The target is the bacterial UPF0303 protein SAMN04515647_3469.

Target sequence: MAKLTDLNDTDLLAELSAHEEDLRFETFSVADAHEVGRRLVALAEKRSLSIAIDITCGDHCLFHMALKGTSPDNAQWILRKRRVVNRFHHSSLFMGATCRLAGQSLEQKYMLPDNQFAAHGGAFPIRLKDGAVIGTVTVSGLPQIEDHALVVEVLQDYLKAS

Starting minibinder: SEEEREARRIRRELKEFLRRVREAGGGAPPGGVPWEMVELVAAAVERADPKSLRQASQLLSAHARYRAAR

In silico complex, binder last:
């Protein structure tokens, strides 16, 4: 839970890279999306967290739920975070750490328009064993490292059981 | 100073790493290092200041450590 928040950016980036290497799916079905989504909801309810959750593959939204205490702004953060994953095939936290280490914003480094990307934790790639990134799991509502950690926690448990 | 000597040592080591990346000729960087980390190392070598050099060295060491633990 607080483990990632204790890491400096070099250790954080290295750990994030390892998680992306480890957290891969053999396949990813609609049923997988629903179960990952359901687990995120259950965990948020257990911990009284106000989050919005989105699981989308390309143009196909497979799961989206806004929990009590969220607003339309959370959905905008979700869009901006997942654009990072879709563009760079790394988590939005990974790209944020990279930018902090480089001393540049994502927009400066990659010549991107303002307001369309958010290099902040909470969006994670749905990656297949062969490396293909086919979608995203995104959470918005907590401090950014906690948004990211929640997604990773659920994915670690889900993939361990399967 | 000791800081300056350490920085020169680190820079030589990072230049060697970047040389190996170039020799890989489009293949995966040595040790499975993500391209984004290679970019950070290259920037540190270019800036040559002790802080940037130590940061890049620490990054490569952290990467190796987390990869070995898997």
């Amino acid at each position: 839970m607080a483990k990632l928040t204790d890491l400096n950016d070099t250790d954080l980036l290295a750990e994030l890279s390892a998680h992306e290497e480890d957290l891969r799916f053999e396949t990813f079905s609609v049923a997988d999306a629903h179960e990952v989504g359901r687990r995120l909801v259950a965990l948020a309810e257990k911990r009284s967290l106000s989050i919005a959750i989105d699981i989308t593959c390309g143009d196909h939204c497979l799961f989206h739920m806004a929990l009590k205490g969220t607003s339309p702004d959370n959905a905008q953060w979700i869009l901006r975070k997942r654009r990072v994953v879709n563009r760079f095939h790394h988590s939005s936290l990974f790209m944020g750490a990279t930018c902090r280490l480089a001393g540049q914003s994502l927009e400066q480094k990659y010549m991107l328009p303002d307001n369309q990307f958010a290099a902040h934790g909470g969006a994670f790639p749905i990656r297949l064993k062969d490396g293909a990134v086919i979608g995203t799991v995104t959470v918005s509502g907590l401090p950014q490292i906690e948004d990211h950690a929640l997604v990773v926690e659920v994915l670690q448990d889900y993939l361990k059981a399967s | 100073s000791e800081e300056e000597r350490e920085a020169r040592r680190i820079r030589r080591e990072l230049k060697e790493f970047l040389r190996r990346v170039r020799e890989a000729g489009g293949g995966a960087p040595p040790g499975g290092v993500p391209w984004e980390m290679v970019e950070l190392v290259a920037a540190a070598v270019e800036r040559a200041d002790p802080k940037s050099l130590r940061q890049a060295s620490q990054l490569l060491s952290a990467h190796a450590r987390y990869r070995a633990a898997r």

All structures here were computed rather than measured, so every effect on binding is a prediction.

The first variant was E36->P + M37->P, in the binder's second helix. E36 had hydrogen-bonded to target H90 and rested against H90 and F94, while M37 lay on target L13. If both replacements were made, the prediction ran, binding would be compromised. No reliable bound arrangement emerged. Proline cannot donate a backbone hydrogen bond, so the pair may have distorted the helix as well as removing useful side chains.

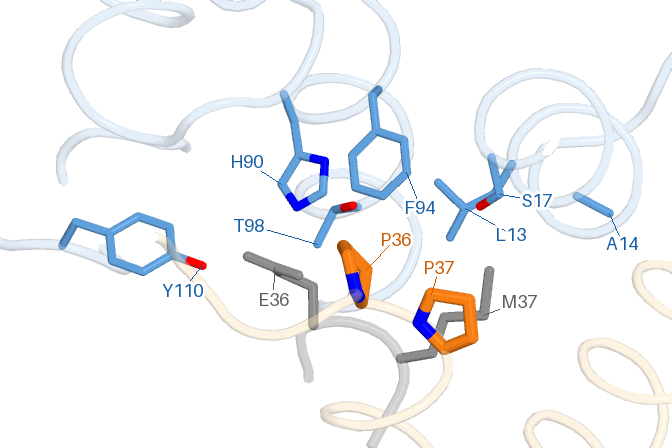
E36->P + M37->P near target L13, H90 and F94, with old side chains gray, new ones orange and target residues blue. Only one of the repeated predictions is pictured each time, with dashes for its possible hydrogen bonds; the text goes by what most predictions agree on, which may be fewer bonds.

Next came L59->Q + R70->Y. Binder L59, in the third helix, had packed against target T10 and L13. R70, at the binder's tip, lay along target A18, E21 and D22, forming a salt bridge with D22. Together the replacements probably impaired binding severely, and the binder's position became uncertain. Losing a hydrophobic contact or a charge pair could each have contributed.

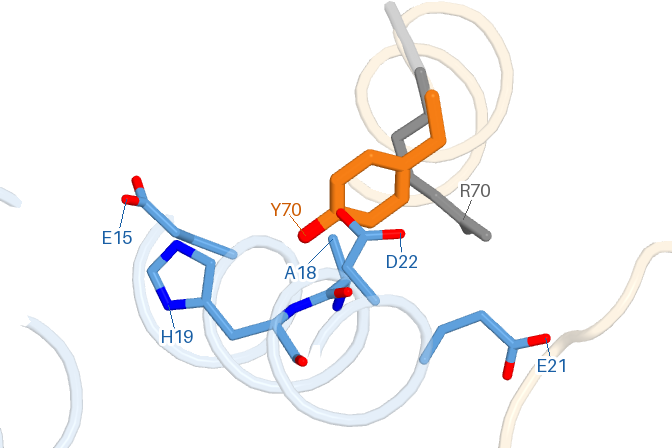
R70->Y near target A18, E21 and D22, with the variant laid onto the parent's pose.

E36->Y changed only the binder glutamate that met target H90 and F94. With it, the predicted association deteriorated sharply, leaving no trustworthy placement. A bulky ring was presumably a poor substitute for a carboxylate accepting a hydrogen bond from histidine.

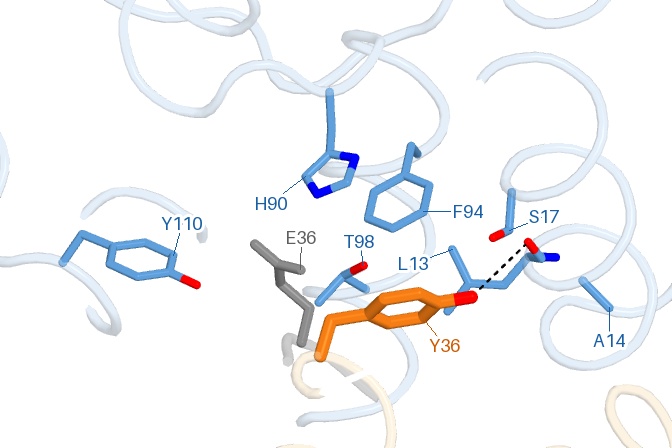
E36->Y beside target H90 and F94.

M37->Q addressed the neighboring methionine, which rested on target L13. Here predicted binding went far down, and the complex was poorly defined. Glutamine is similar in length, but its polar amide likely made an unsuitable partner for leucine.

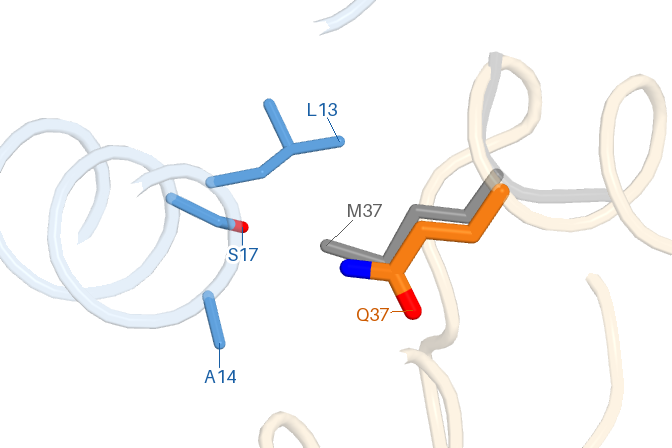
M37->Q near target L13, with the variant laid onto the parent's pose.

Q55->N + L59->I altered the third helix, where Q55 touched target L101 and L59 touched target T10 and L13. The computed effect on binding, judged against the parent sequence, was a reduction, with no dependable pose. Shorter reach at 55 or different branching at 59 might explain it, but the two were not separated.

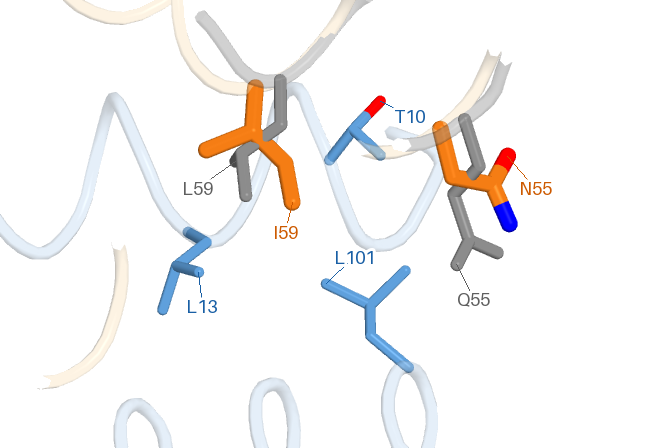
Q55->N + L59->I near target T10, L13 and L101.

L40->M concerned the second-helix leucine that sat against target L101 and A102. Were it made, binding would be expected to suffer greatly. The binder found no convincing position. Since methionine is also hydrophobic, leucine's compact, branched shape may have mattered.

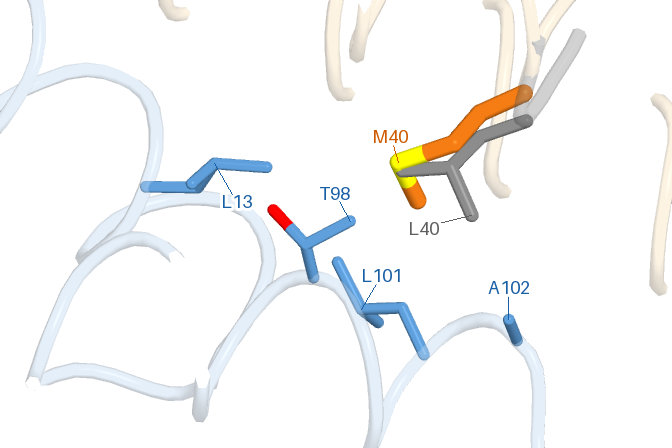
L40->M beside target L101 and A102.

In Y66->F + R70->Q, the third-helix tyrosine had been lying across target D11, A14 and E15, and the arginine pairing with target D22. This combination probably weakened binding, and its docking was uncertain. It removed both a hydroxyl and a positive charge near acidic residues, so neither could be singled out.

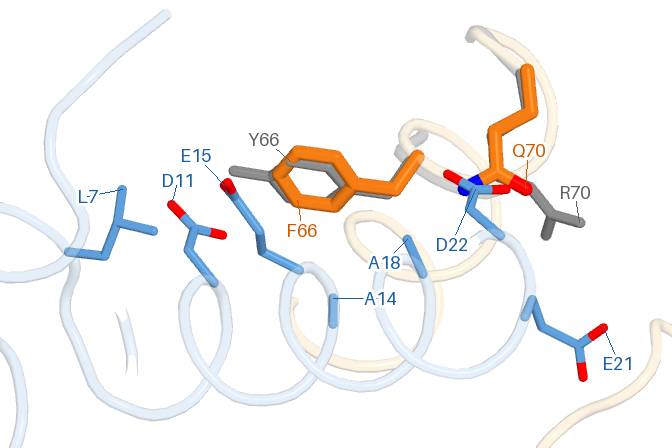
Y66->F + R70->Q along target D11, A14, E15 and D22.

R70->Y then appeared alone, changing the residue that met target A18, E21 and D22. The modeled association seemed to deteriorate, again without a reliable pose. Loss of the salt bridge was the likely cause. The drop was smaller than with L59->Q included, suggesting that the leucine contributed too.

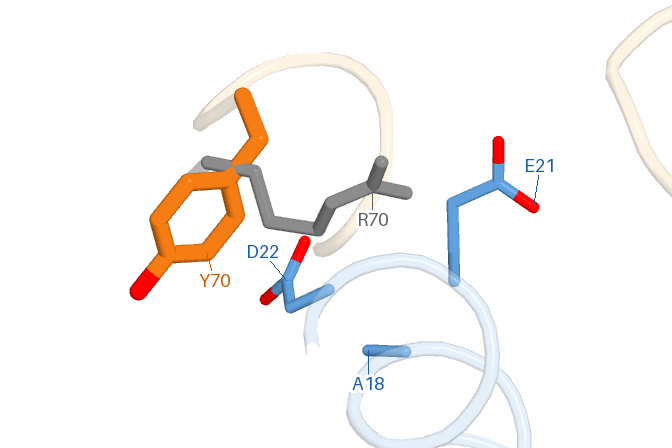
R70->Y near target A18, E21 and D22, with the variant laid onto the parent's pose.

Y66->S put a small polar residue in place of the ring over target D11, A14 and E15. Predicted binding went down, and the placement was unclear. Serine perhaps offered too little nonpolar surface to cover A14.

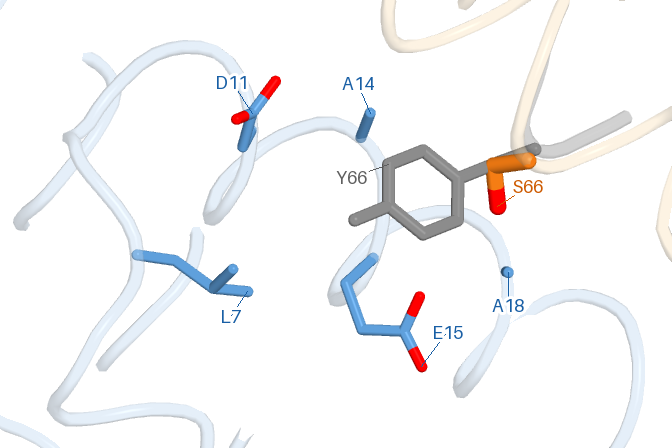
Y66->S near target D11, A14 and E15.

Y66->V exchanged that same ring, over target D11, A14 and E15, for a short branched side chain. The computed effect on binding was a large improvement, and this variant became the parent sequence. Valine packed against A14 and E15 but no longer reached D11. A compact nonpolar group plausibly covered the alanine better than serine and let the helices settle together more easily than a ring did.

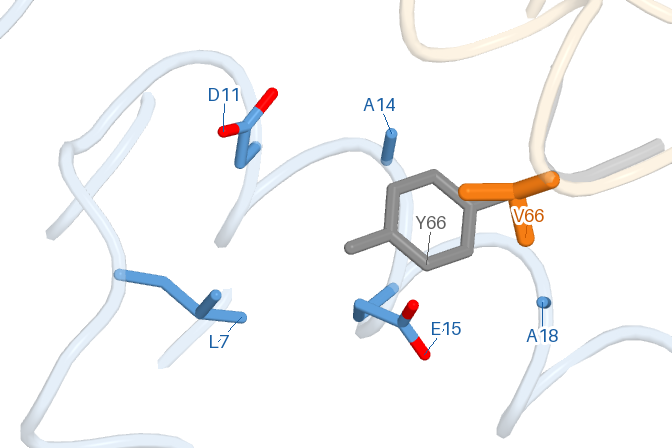
Y66->V near target D11, A14 and E15.

M37->W enlarged the binder residue resting on target L13. If it were made, binding would probably be compromised. Tryptophan kept L13, reached target S17 and F94, and hydrogen-bonded to target T98. Elsewhere, binder Q58 picked up target T10, but binder E36 lost its packing on F94. The ring may have crowded its neighbor, and a longer reach did not translate into a better prediction.

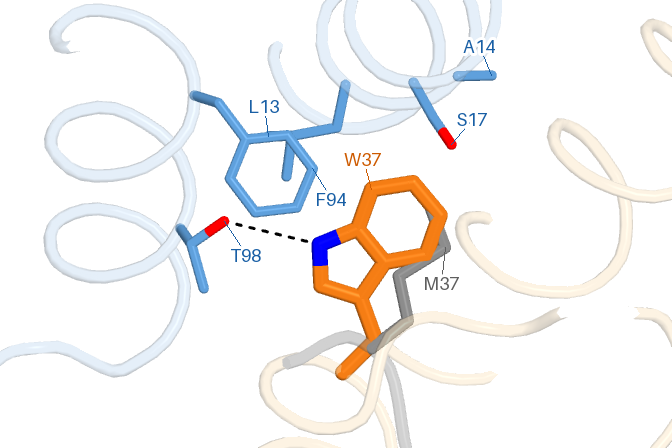
M37->W among target L13, S17, F94 and T98.

P30->L fell in a binder loop, where the proline had no consistent contact with the target. It probably improved binding, and it joined Y66->V in the parent sequence. Leucine made no lasting contact either, so the contacts did not explain the gain.

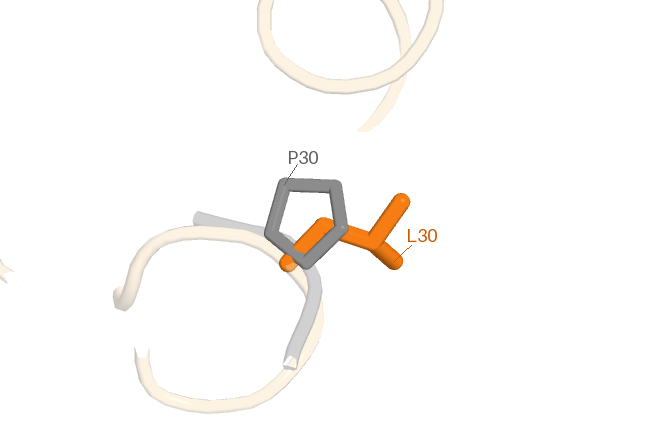
P30->L, with no target residue close enough to draw.

Q55->W changed the glutamine lying against target L101. With it, the predicted association deteriorated badly. The binder adopted a different pose, in which tryptophan only grazed target N115. The ring was perhaps too large for the space beside L101.

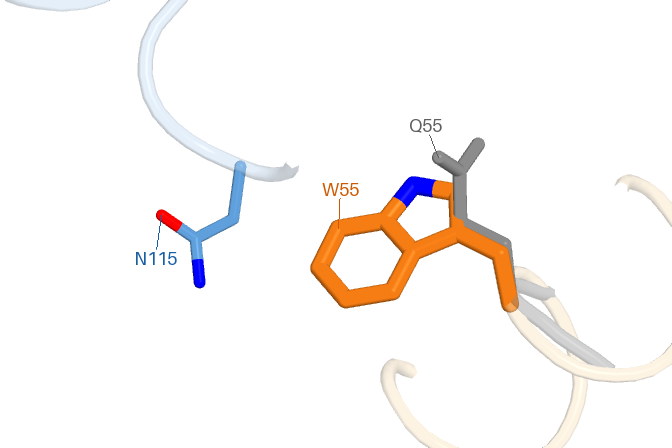
Q55->W near target N115, with the old binder laid onto the new pose.

Then came W35->R + H63->R. W35, in the second helix, had no regular target partner, and H63, in the third, just brushed target A14 and S17. Predicted binding went up, and both replacements entered the parent sequence. R35 still had no steady contact, while R63 lightly touched target A14 and E21. Binder Q55 gained a hydrogen bond to the backbone of target L101, and binder A62 met target D11, although binder R70 lost its packing on target D22. Extra positive charge may have suited this acidic surface, but neither replacement was tested alone.

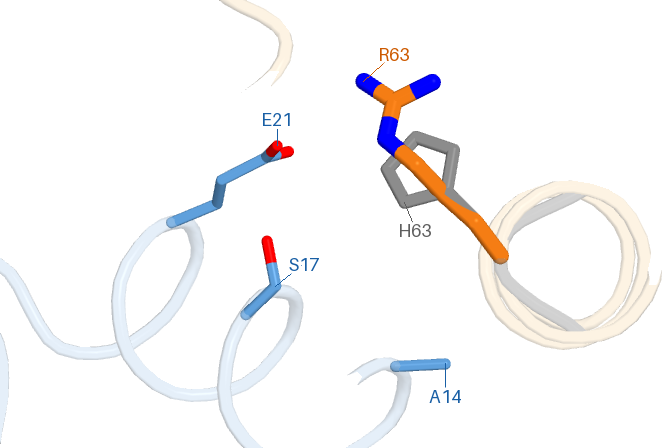
H63->R near target A14, S17 and E21.

L40->K introduced a charge where leucine packed on target L101 and A102. The computed effect on binding was a large reduction, and no credible pose remained. Lysine probably lacked leucine's close fit, as methionine had, and burying its charge would add a further cost.

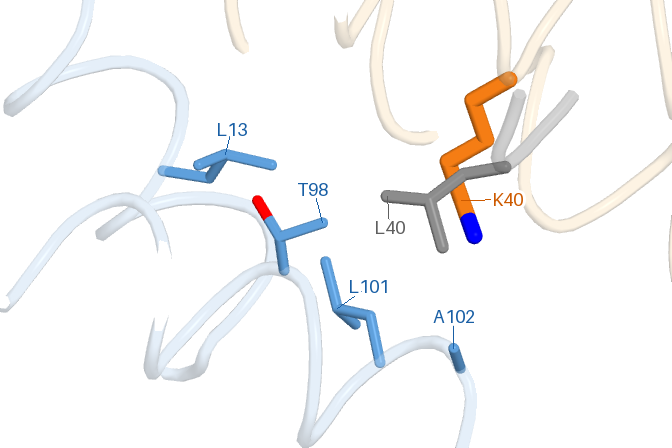
L40->K beside target L101 and A102.

V66->F placed a ring where valine met target A14 and E15. Were it made, binding would be expected to weaken. Phenylalanine kept those partners and reached target D11, as tyrosine once had. This supported the inference that the site preferred a compact side chain to a broad one.

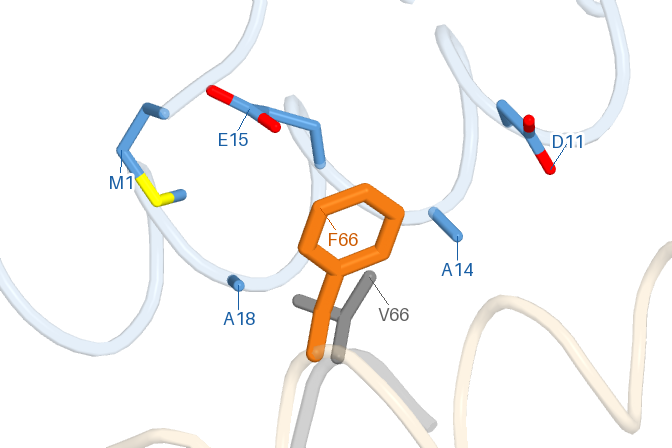
V66->F near target D11, A14 and E15.

The best design overall therefore carried P30->L + W35->R + H63->R + Y66->V. It was predicted to bind far better than the starting binder, with a confidently modeled interface.

Final sequence: SEEEREARRIRRELKEFLRRVREAGGGAPLGGVPREMVELVAAAVERADPKSLRQASQLLSARARVRAAR

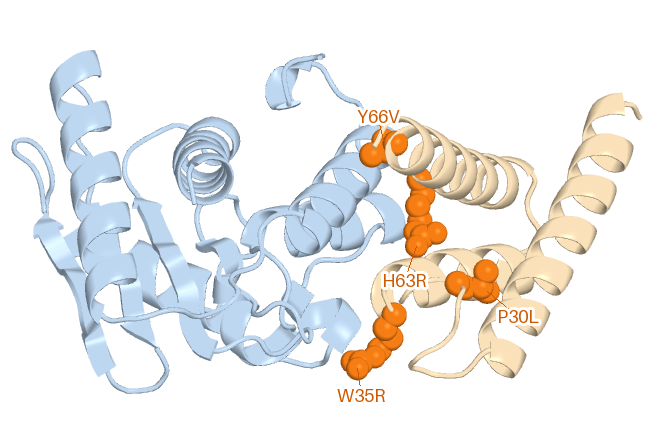
The final complex, with the target pale blue, the binder pale orange and side chains that differ from the start as orange spheres.

So what did this target want? The predictions favored well-fitted hydrophobic side chains: binder M37 on target L13, binder L40 on target L101 and A102, binder L59 on target T10 and L13, and, most instructively, a compact valine at 66 over target A14 and E15. Binder P34 also rested on target F94, though it was never varied.

Around these, the predictions favored glutamate at 36 to hydrogen-bond with target H90, and glutamine at 55 to reach the backbone of target L101. Along the target's acidic helix, the final model used arginines, with binder R65 paired to D11, R67 to E21, and R70 to E21 and D22. Of these, only R70 was tested. Leucine at 30 and the arginine pair at 35 and 63 were also favored, for less certain reasons.

The predictions argued against large rings at binder positions 36, 37, 55 and 66, polar or charged side chains at the hydrophobic contacts, the proline pair in the second helix, and giving up the charge at 70. Even methionine for leucine at 40 fared poorly, so shape appeared to count as much as chemical class.